A tyrosine sits beside an aspartate on a largely charged, helical face of the target, the CRISPR-associated endoribonuclease Cas2 from a Candidatus Bathyarchaeota archaeon. A 94-residue minibinder was modelled against this face.

Target sequence: MRYIVIYDVTDNDLRNKLIKLLTDYGLERIQYSAFLGELKQHSLNSLTTEIKRIMNKSGEYVLILPVCDRCFTSKKTVGKPKKYAHIEEAGLKPRVQVF

Starting binder: DAEDIFEEIAELRERHVKLVRRIARGADAADEHERLQWQQRHLALLRQAARQVRSAAARRLLERAARRLARRFDRTDRRLRRLVARQRRRRRGQ

Predicted starting complex, target first:
């Protein structure tokens, strides 16, 4: 199943740890605070557990949203996508234009 | 199902290969040890799921695959513990 992970994490150490975690799970960075990729059920469960372990109680927000194939194919984009250091290491081919 | 768990073990093994390569290239040992802890907990979840597989033959194969990967994790854990301990001694020596 494809997922987008969106976060609003202001603590630099926690944000960097989250980025490392999402990259380790093979998700591709598609925005400054957004990652995209495919996760099987147990990988999603494991990732969610690790995100909970990383996050503190104050001000931290992480959204994990499933994106069905039809919804993903129907996406629209404006402008040129930015390239991030981890996109190709995540194993997701960068055809995604983020909006 | 059993096929999905096999694939998830294989994907986790590939994540571990990348971790070992980062160690060899001089990545921070404490950071890589934390990544290994993520991978160890992920494998524990896969082993739990594998025990619920109905086919006895598939359960045996999954248990064997998971045990092989766990032995790789244990070896890397021992290496990282030594590297982290060395790193701590150098900081105290300053």
């Amino acid at each position: 199943m494809r997922y987008i992970v969106i976060y609003d994490v202001t603590d630099n150490d926690l944000r960097n740890k989250l980025i490392k975690l999402l990259t380790d799970y093979g998700l591709e960075r598609i925005q400054y605070s957004a990652f995209l990729g495919e996760l099987k059920q147990h990988s999603l469960n494991s990732l969610t557990t690790e995100i909970k372990r990383i996050m503190n109680k104050s001000g931290e927000y992480v959204l994990i949203l499933p994106v069905c194939d039809r919804c993903f194919t129907s996406k629209k984009t404006v402008g040129k996508p930015k390239k991030y250091a981890h996109i190709e290491e995540a194993g997701l081919k960068p055809r995604v234009q983020v909006f | 199902d059993a096929e999905d768990i096999f694939e998830e073990i294989a994907e986790l093994r590939e994540r571990h290969v990348k971790l070992v390569r980062r160690i060899a290239r001089g990545a921070d040992a404490a950071d890589e040890h934390e990544r290994l802890q993520w991978q160890q907990r992920h494998l524990a979840l896969l082993r739990q799921a594998a025990r619920q597989v109905r086919s006895a033959a598939a359960r045996r194969l999954l248990e064997r695959a998971a045990r092989r990967l766990a032995r790789r994790f244990d070896r890397t854990d021992r290496r990282l513990r030594r590297l982290v301990a060395r790193q701590r001694r150098r900081r105290r020596g300053q």

All structures and outcomes were computed rather than measured, with each mutation's effect inferred from a predicted complex.

The starting design, which served as the first running best, met the target with two helices. Helix 1 reached target Asp24, Tyr25, the loop residue Lys40 and nearby His42 and Ser43. Helix 2 ran across the target helices bearing Lys17 to Asp24 and His42 to Arg53.

## Trial 1: W38V

W38V made the binder far inferior to the running best in predicted binding. Binder Trp38, on helix 2, had rested against target Lys20, Leu21, Asp24 and Glu50. With valine, the binder could not be placed reliably. In this sequence context, the broad indole ring may have helped settle the helix on the target. The mutation was dropped.

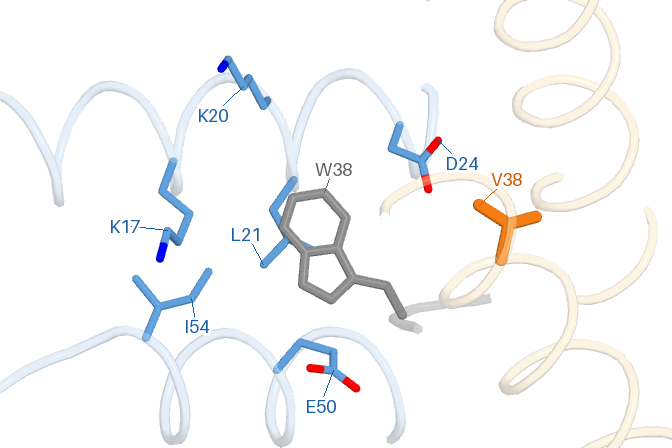
W38V laid onto the earlier pose, with the old side chain gray, the new one orange, and target residues including Lys20, Leu21, Asp24 and Glu50 blue. Dashes in these pictures mark polar contacts in a single prediction; a bond that most other predictions lack is treated as absent in the text.

## Trial 2: E7M/L45F/L46I

With E7M/L45F/L46I, modelled binding appeared diminished. Binder Met7 only grazed target Lys40, where Glu7 had formed a salt bridge, and binder Glu11 lost its bridge to the same lysine. Phe45 lay against target Asn45, Ser46 and Thr49, but neither it nor Ile46 kept the leucines' contact with target His42. Lost charge pairing or lost packing could have been responsible, and none of the mutations was kept.

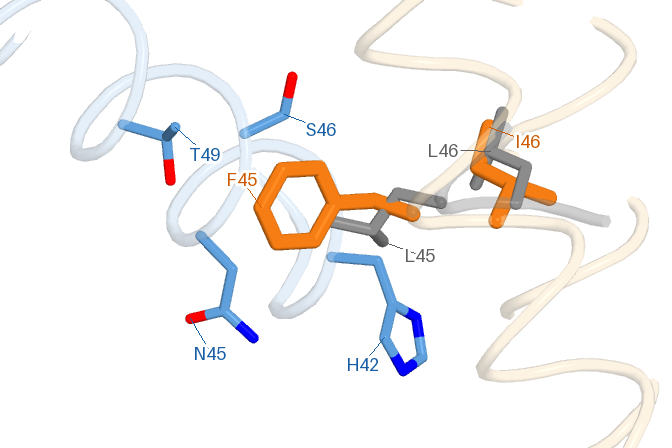
L45F and L46I beside target His42, Asn45, Ser46 and Thr49.

## Trial 3: D4K

For D4K, the direction of predicted binding was steeply downward. Binder Asp4, early in helix 1, had only brushed target Lys40, yet the lysine variant gave no dependable arrangement of the complex. Reversing the charge near a target lysine plausibly turned attraction into repulsion. Asp4 stayed.

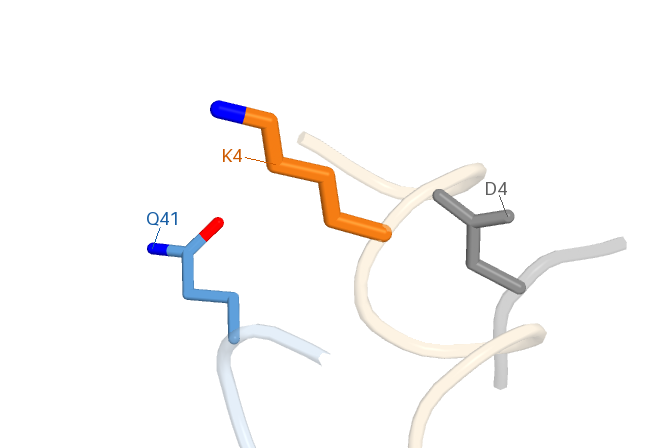
D4K laid onto the earlier pose, near target Gln41.

## Trial 4: L45T

Introducing L45T brought an improvement in computed binding. On helix 2, Leu45 had touched target His42, Asn45 and Ser46, whereas Thr45 touched only Ser46. Elsewhere, binder Asp4 settled against target Lys40. A small polar side chain may have suited this polar patch better than leucine, letting the binder seat differently. L45T entered the running best.

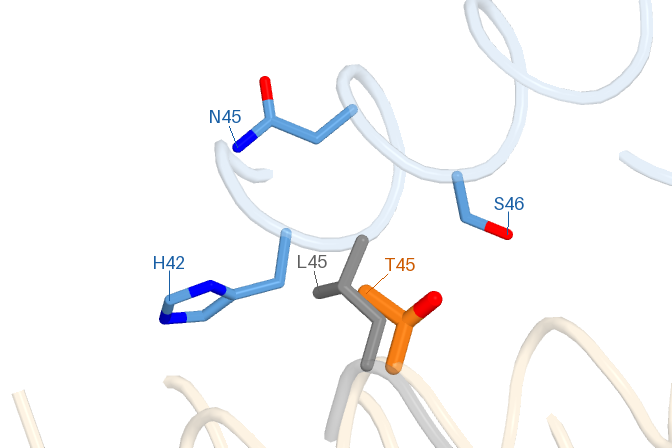
L45T beside target His42, Asn45 and Ser46.

## Trial 5: R15L

Predicted affinity with R15L was severely compromised. Binder Arg15, on helix 1, had packed against target Asp24 and Tyr25, forming a salt bridge with the aspartate and a hydrogen bond to its backbone. Leucine can make neither polar interaction and scarcely reached Asp24. Contacts from binder Asp4 to target Lys40, and from Ile5 and Glu8 to target His42, also suffered, suggesting that the arginine positioned much of the helix. Arg15 was retained.

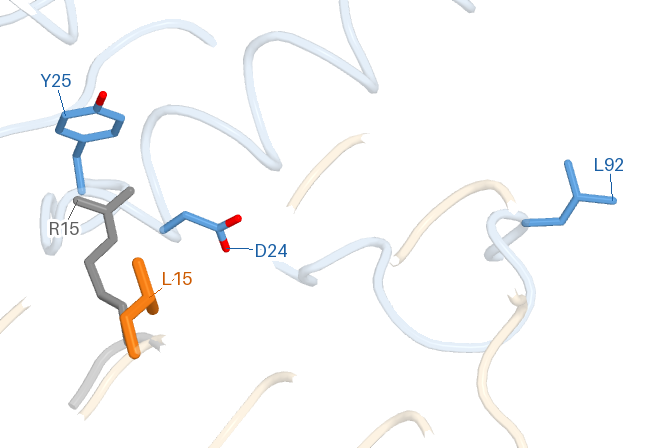
R15L beside target Asp24, Tyr25 and Leu92.

## Trial 6: R41W

R41W left the binder much inferior to the running best in expected binding. Binder Arg41, on helix 2, had formed a salt bridge with target Glu50 and lain against Arg53 despite their like charges. The tryptophan variant had no trustworthy placement. Losing the bridge and adding a rigid ring presumably outweighed any relief from repulsion, and Arg41 stayed.

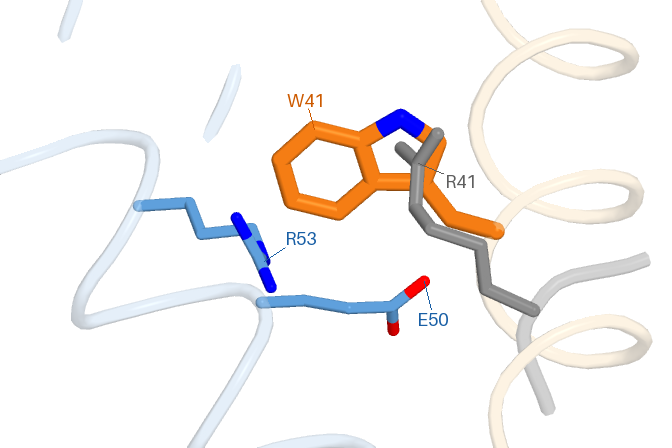
R41W beside target Glu50 and Arg53.

## Trial 7: D1E

In the presence of D1E, predicted binding appeared unaffected. Neither acid at the binder's N-terminus held a lasting contact with the target, consistent with a position outside the interface. Binder Asp4 lost its packing against target Lys40 at no evident cost. The running best was unchanged.

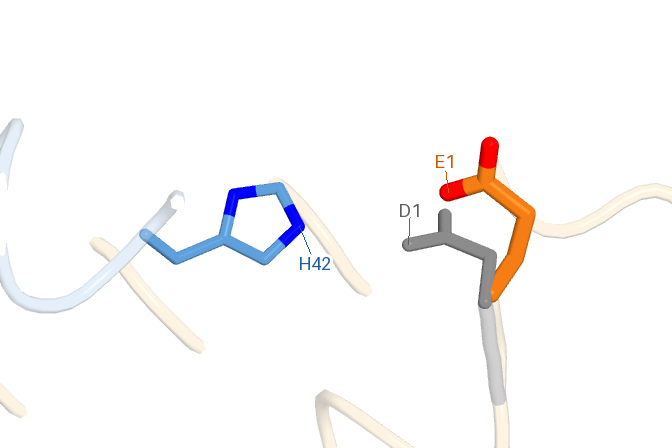
D1E with target His42.

## Trial 8: E8S

E8S moved computed binding downward. Binder Glu8, on helix 1, had packed against target Lys40 and His42 and hydrogen-bonded to the backbone of His42 and Ser43, as well as to the Ser43 side chain. Serine only skimmed these residues. Binder Glu11 also traded its salt bridge with target Lys40 for simple packing, and binder His42 lost its hydrogen bond to target Ser43. A carboxylate suits the exposed backbone amides at the start of a helix, which probably explained the cost of removing it. Glu8 was kept.

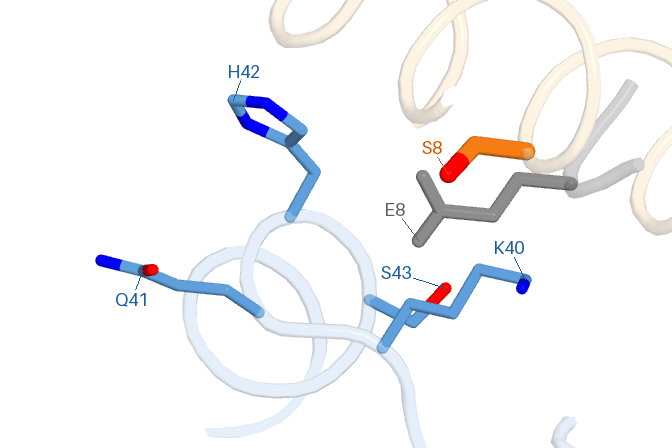
E8S beside target Lys40, Gln41, His42 and Ser43.

## Trial 9: E8D

Introducing E8D gave a decline in predicted binding. Binder Asp8 still touched target Lys40 and hydrogen-bonded to Ser43, but lost the backbone bonds and the packing on target His42. Together with the serine result, this suggested that charge alone was insufficient and that glutamate's extra methylene supplied the necessary reach. Glu8 again stayed.

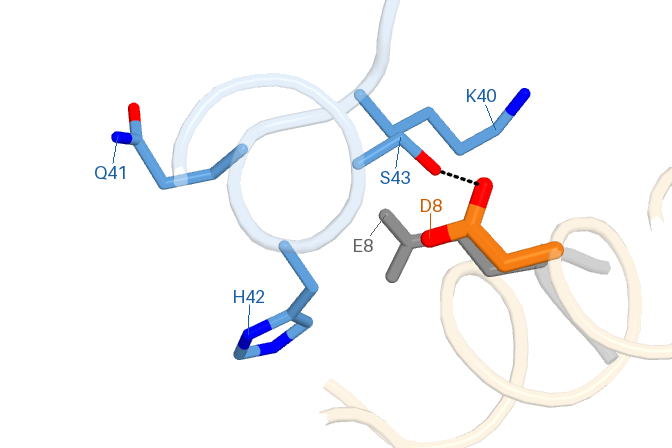
E8D beside target Lys40, Gln41, His42 and Ser43.

## Trial 10: W38V

With W38V, now on the Thr45 background, predicted affinity was improved. Binder Trp38 had spread over target Lys17, Lys20, Leu21, Asp24 and Glu50, while Val38 sat against Tyr25 and Glu50. The gain came despite lost salt bridges from binder Arg15 to target Asp24 and from binder Asp31 to target Lys20.

Only L45T distinguished this variant from that of trial 1, so valine's effect depended on a residue two turns along the helix. Perhaps the smaller side chains together allowed a fit that Leu45 had obstructed. W38V was carried forward.

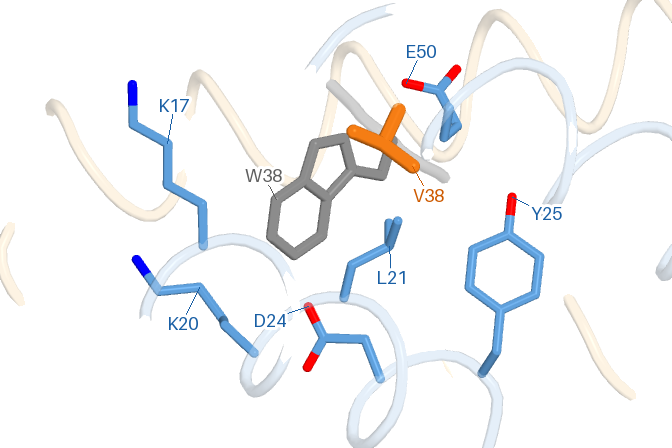
W38V among target Lys17, Lys20, Leu21, Asp24, Tyr25 and Glu50.

## Trial 11: E7D

E7D put the binder on par with the running best in modelled binding. Binder Asp7, on helix 1, still touched target Lys40 but lacked the salt bridge made by Glu7. That bridge seemed dispensable while the position remained acidic and other acids surrounded the lysine. The mutation was not adopted.

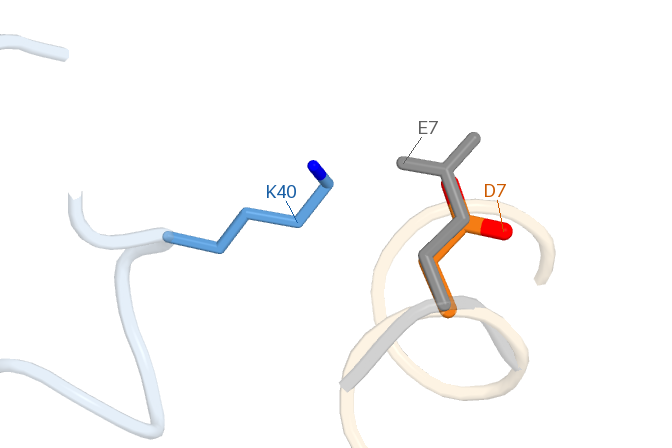
E7D beside target Lys40.

## Trial 12: D4Y/E11M/V38L

With D4Y/E11M/V38L, computed binding appeared greatly diminished. Binder Asp4 had touched target Lys40, Glu11 had formed a salt bridge with it, and Val38 had rested on target Tyr25 and Glu50. The variant could not be positioned with confidence. Stripping acids from around the lysine or enlarging residue 38 might have caused this, but the effects could not be separated. All were discarded.

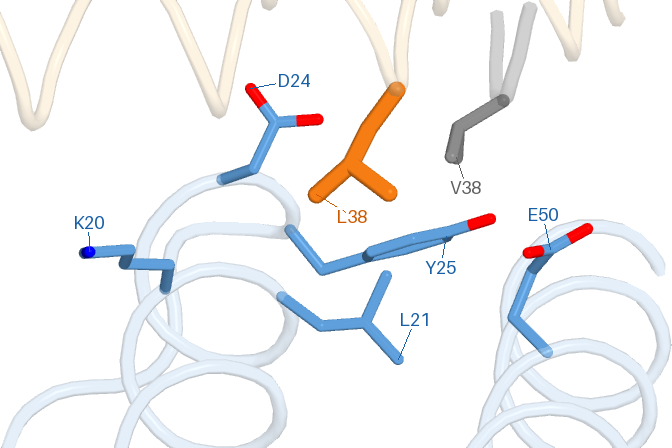
V38L among target Lys20, Leu21, Asp24, Tyr25 and Glu50.

## Trial 13: A10Q

A10Q moved predicted binding in neither direction. Binder position 10, on helix 1, made no persistent target contact as alanine or glutamine, so the longer side chain probably faced solvent. Ala10 remained.

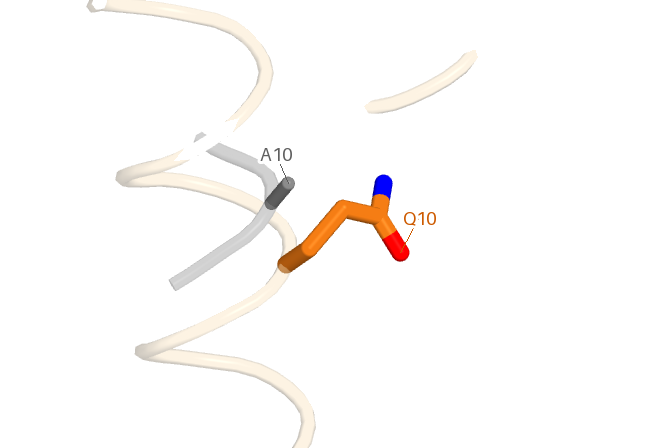
A10Q, with no target residue close enough to be drawn.

## Trial 14: I5L

Introducing I5L produced no real shift in expected binding. On helix 1, leucine lay against target His42 as isoleucine had, although binder Leu46 lost contact with that histidine. Either aliphatic side chain seemed able to cover the ring. The running best kept Ile5.

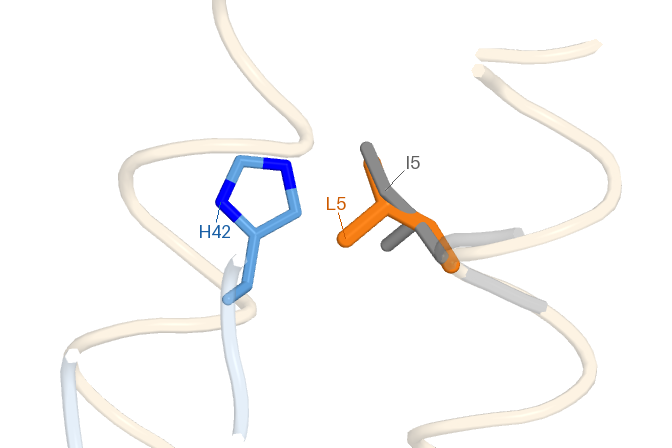
I5L beside target His42.

## Trial 15: I5L/Q37G/Q39S

Predicted affinity with I5L/Q37G/Q39S was improved. Binder Leu5 kept the contact with target His42, and positions 37 and 39 on helix 2 had no stable target contact before or after. Elsewhere, binder Asp4 and Asp31 gained salt bridges to target Lys40 and Lys20, respectively, and Val38 reached target Leu21. Binder Glu11 lost its bridge, and Glu8 and Leu46 stopped packing against target His42.

Since I5L alone had been neutral, the gain presumably required one or both helix 2 mutations, though their own contacts did not explain it. All three joined the running best.

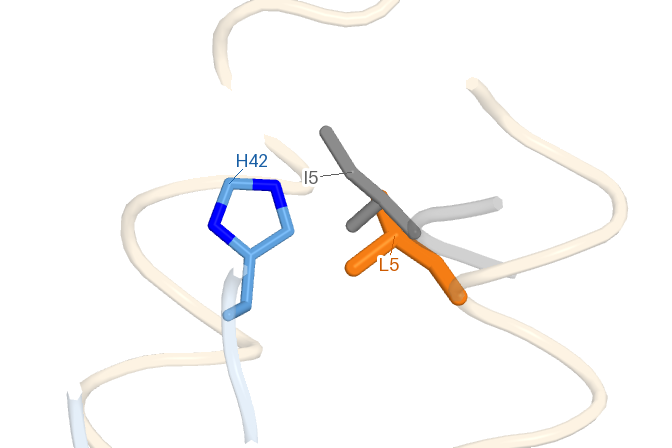
I5L with target His42.

## Trial 16: R35F

R35F made the binder far inferior to the running best in computed binding. Binder Arg35, on helix 2, had lain along target Lys20 and formed salt bridges with Asp24 and Glu88. No reliable complex emerged with phenylalanine, whose bulky, uncharged ring was probably a poor match for these acids. Arg35 stayed.

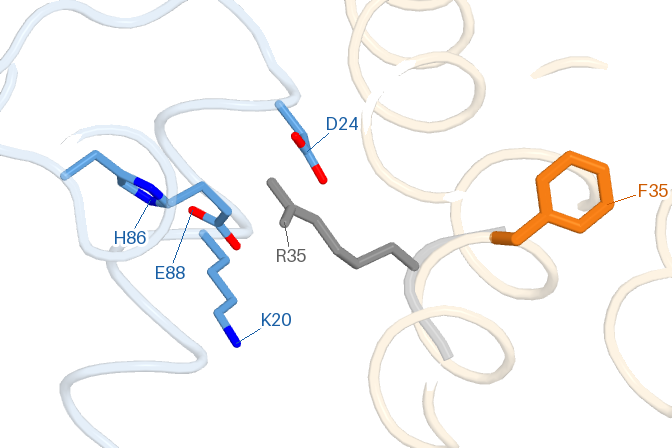
R35F laid onto the earlier pose, near target Lys20, Asp24, His86 and Glu88.

## Trial 17: R35T

With R35T, modelled binding appeared diminished. Binder Thr35 still touched target Lys20 but could not bridge to Asp24 or Glu88. Binder Asp31 lost its salt bridge to target Lys20, and binder Arg22 drew near that like charge. A new hydrogen bond from binder His42 to target Tyr25 apparently did not compensate. Threonine cost less than phenylalanine, perhaps because it fitted more easily, but both results pointed to the value of arginine's charge pairing. The mutation was dropped.

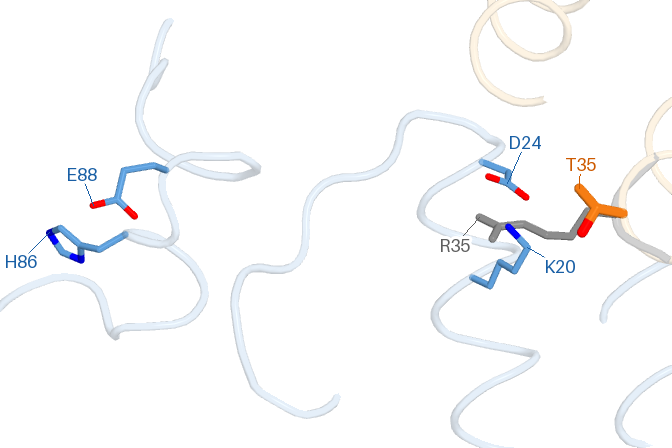
R35T near target Lys20, Asp24, His86 and Glu88.

## Trial 18: R15Q

R15Q sent predicted binding sharply downward. Binder Gln15 preserved the packing and backbone hydrogen bond with target Asp24, but neither it nor Val38 now rested on target Tyr25. Arg15 had already lost its salt bridge in trial 10, so that bridge could not explain the fall. Leucine had also forfeited the tyrosine contact, suggesting that arginine's long reach to the ring mattered. Arg15 was retained.

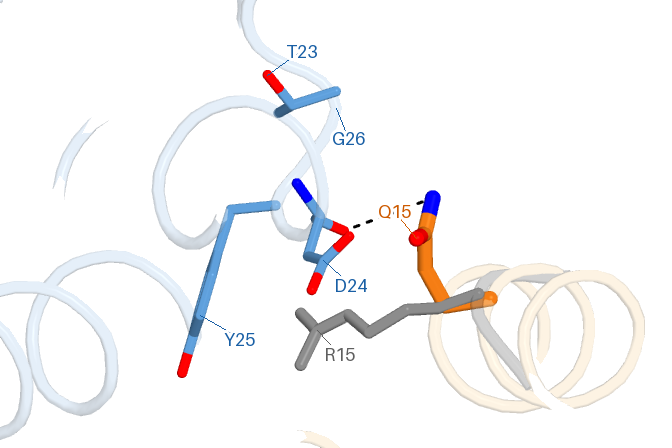
R15Q beside target Thr23, Asp24, Tyr25 and Gly26.

## The overall best

The design from trial 15 finished as the overall best. It carried I5L/Q37G/W38V/Q39S/L45T, had a confidently modelled interface and was predicted to bind far better than the start.

Final binder: DAEDLFEEIAELRERHVKLVRRIARGADAADEHERLGVSQRHLATLRQAARQVRSAAARRLLERAARRLARRFDRTDRRLRRLVARQRRRRRGQ

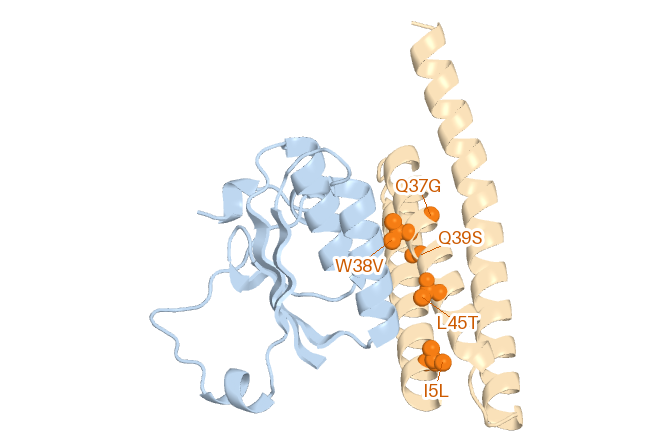
The final complex, with the target pale blue, the binder pale orange and the side chains that differ from the start as orange spheres.

## What this target wants from a binder

On binder helix 1, the predictions favored arginine at 15, reaching target Tyr25 and the Asp24 backbone, and glutamate at 8, long enough to meet the backbone at target Ser43. They also favored acids around target Lys40, although individual salt bridges there could come and go. Isoleucine or leucine at binder position 5 served against target His42.

On helix 2, they favored arginine at 35 for target Asp24 and Glu88, and at 41 for target Glu50. Threonine was preferred to leucine at binder position 45. Valine at 38, finally lying against target Leu21, Tyr25 and Glu50, was preferred to tryptophan only once Thr45 was present. Binder Gly37 and Ser39 were supported only as a group with Leu5.

The predictions argued against lysine at binder position 4, a shorter side chain at 8, and the uncharged replacements tried at 15, 35 and 41. They favored keeping these long, charged side chains while choosing the residues at 38 and 45 together.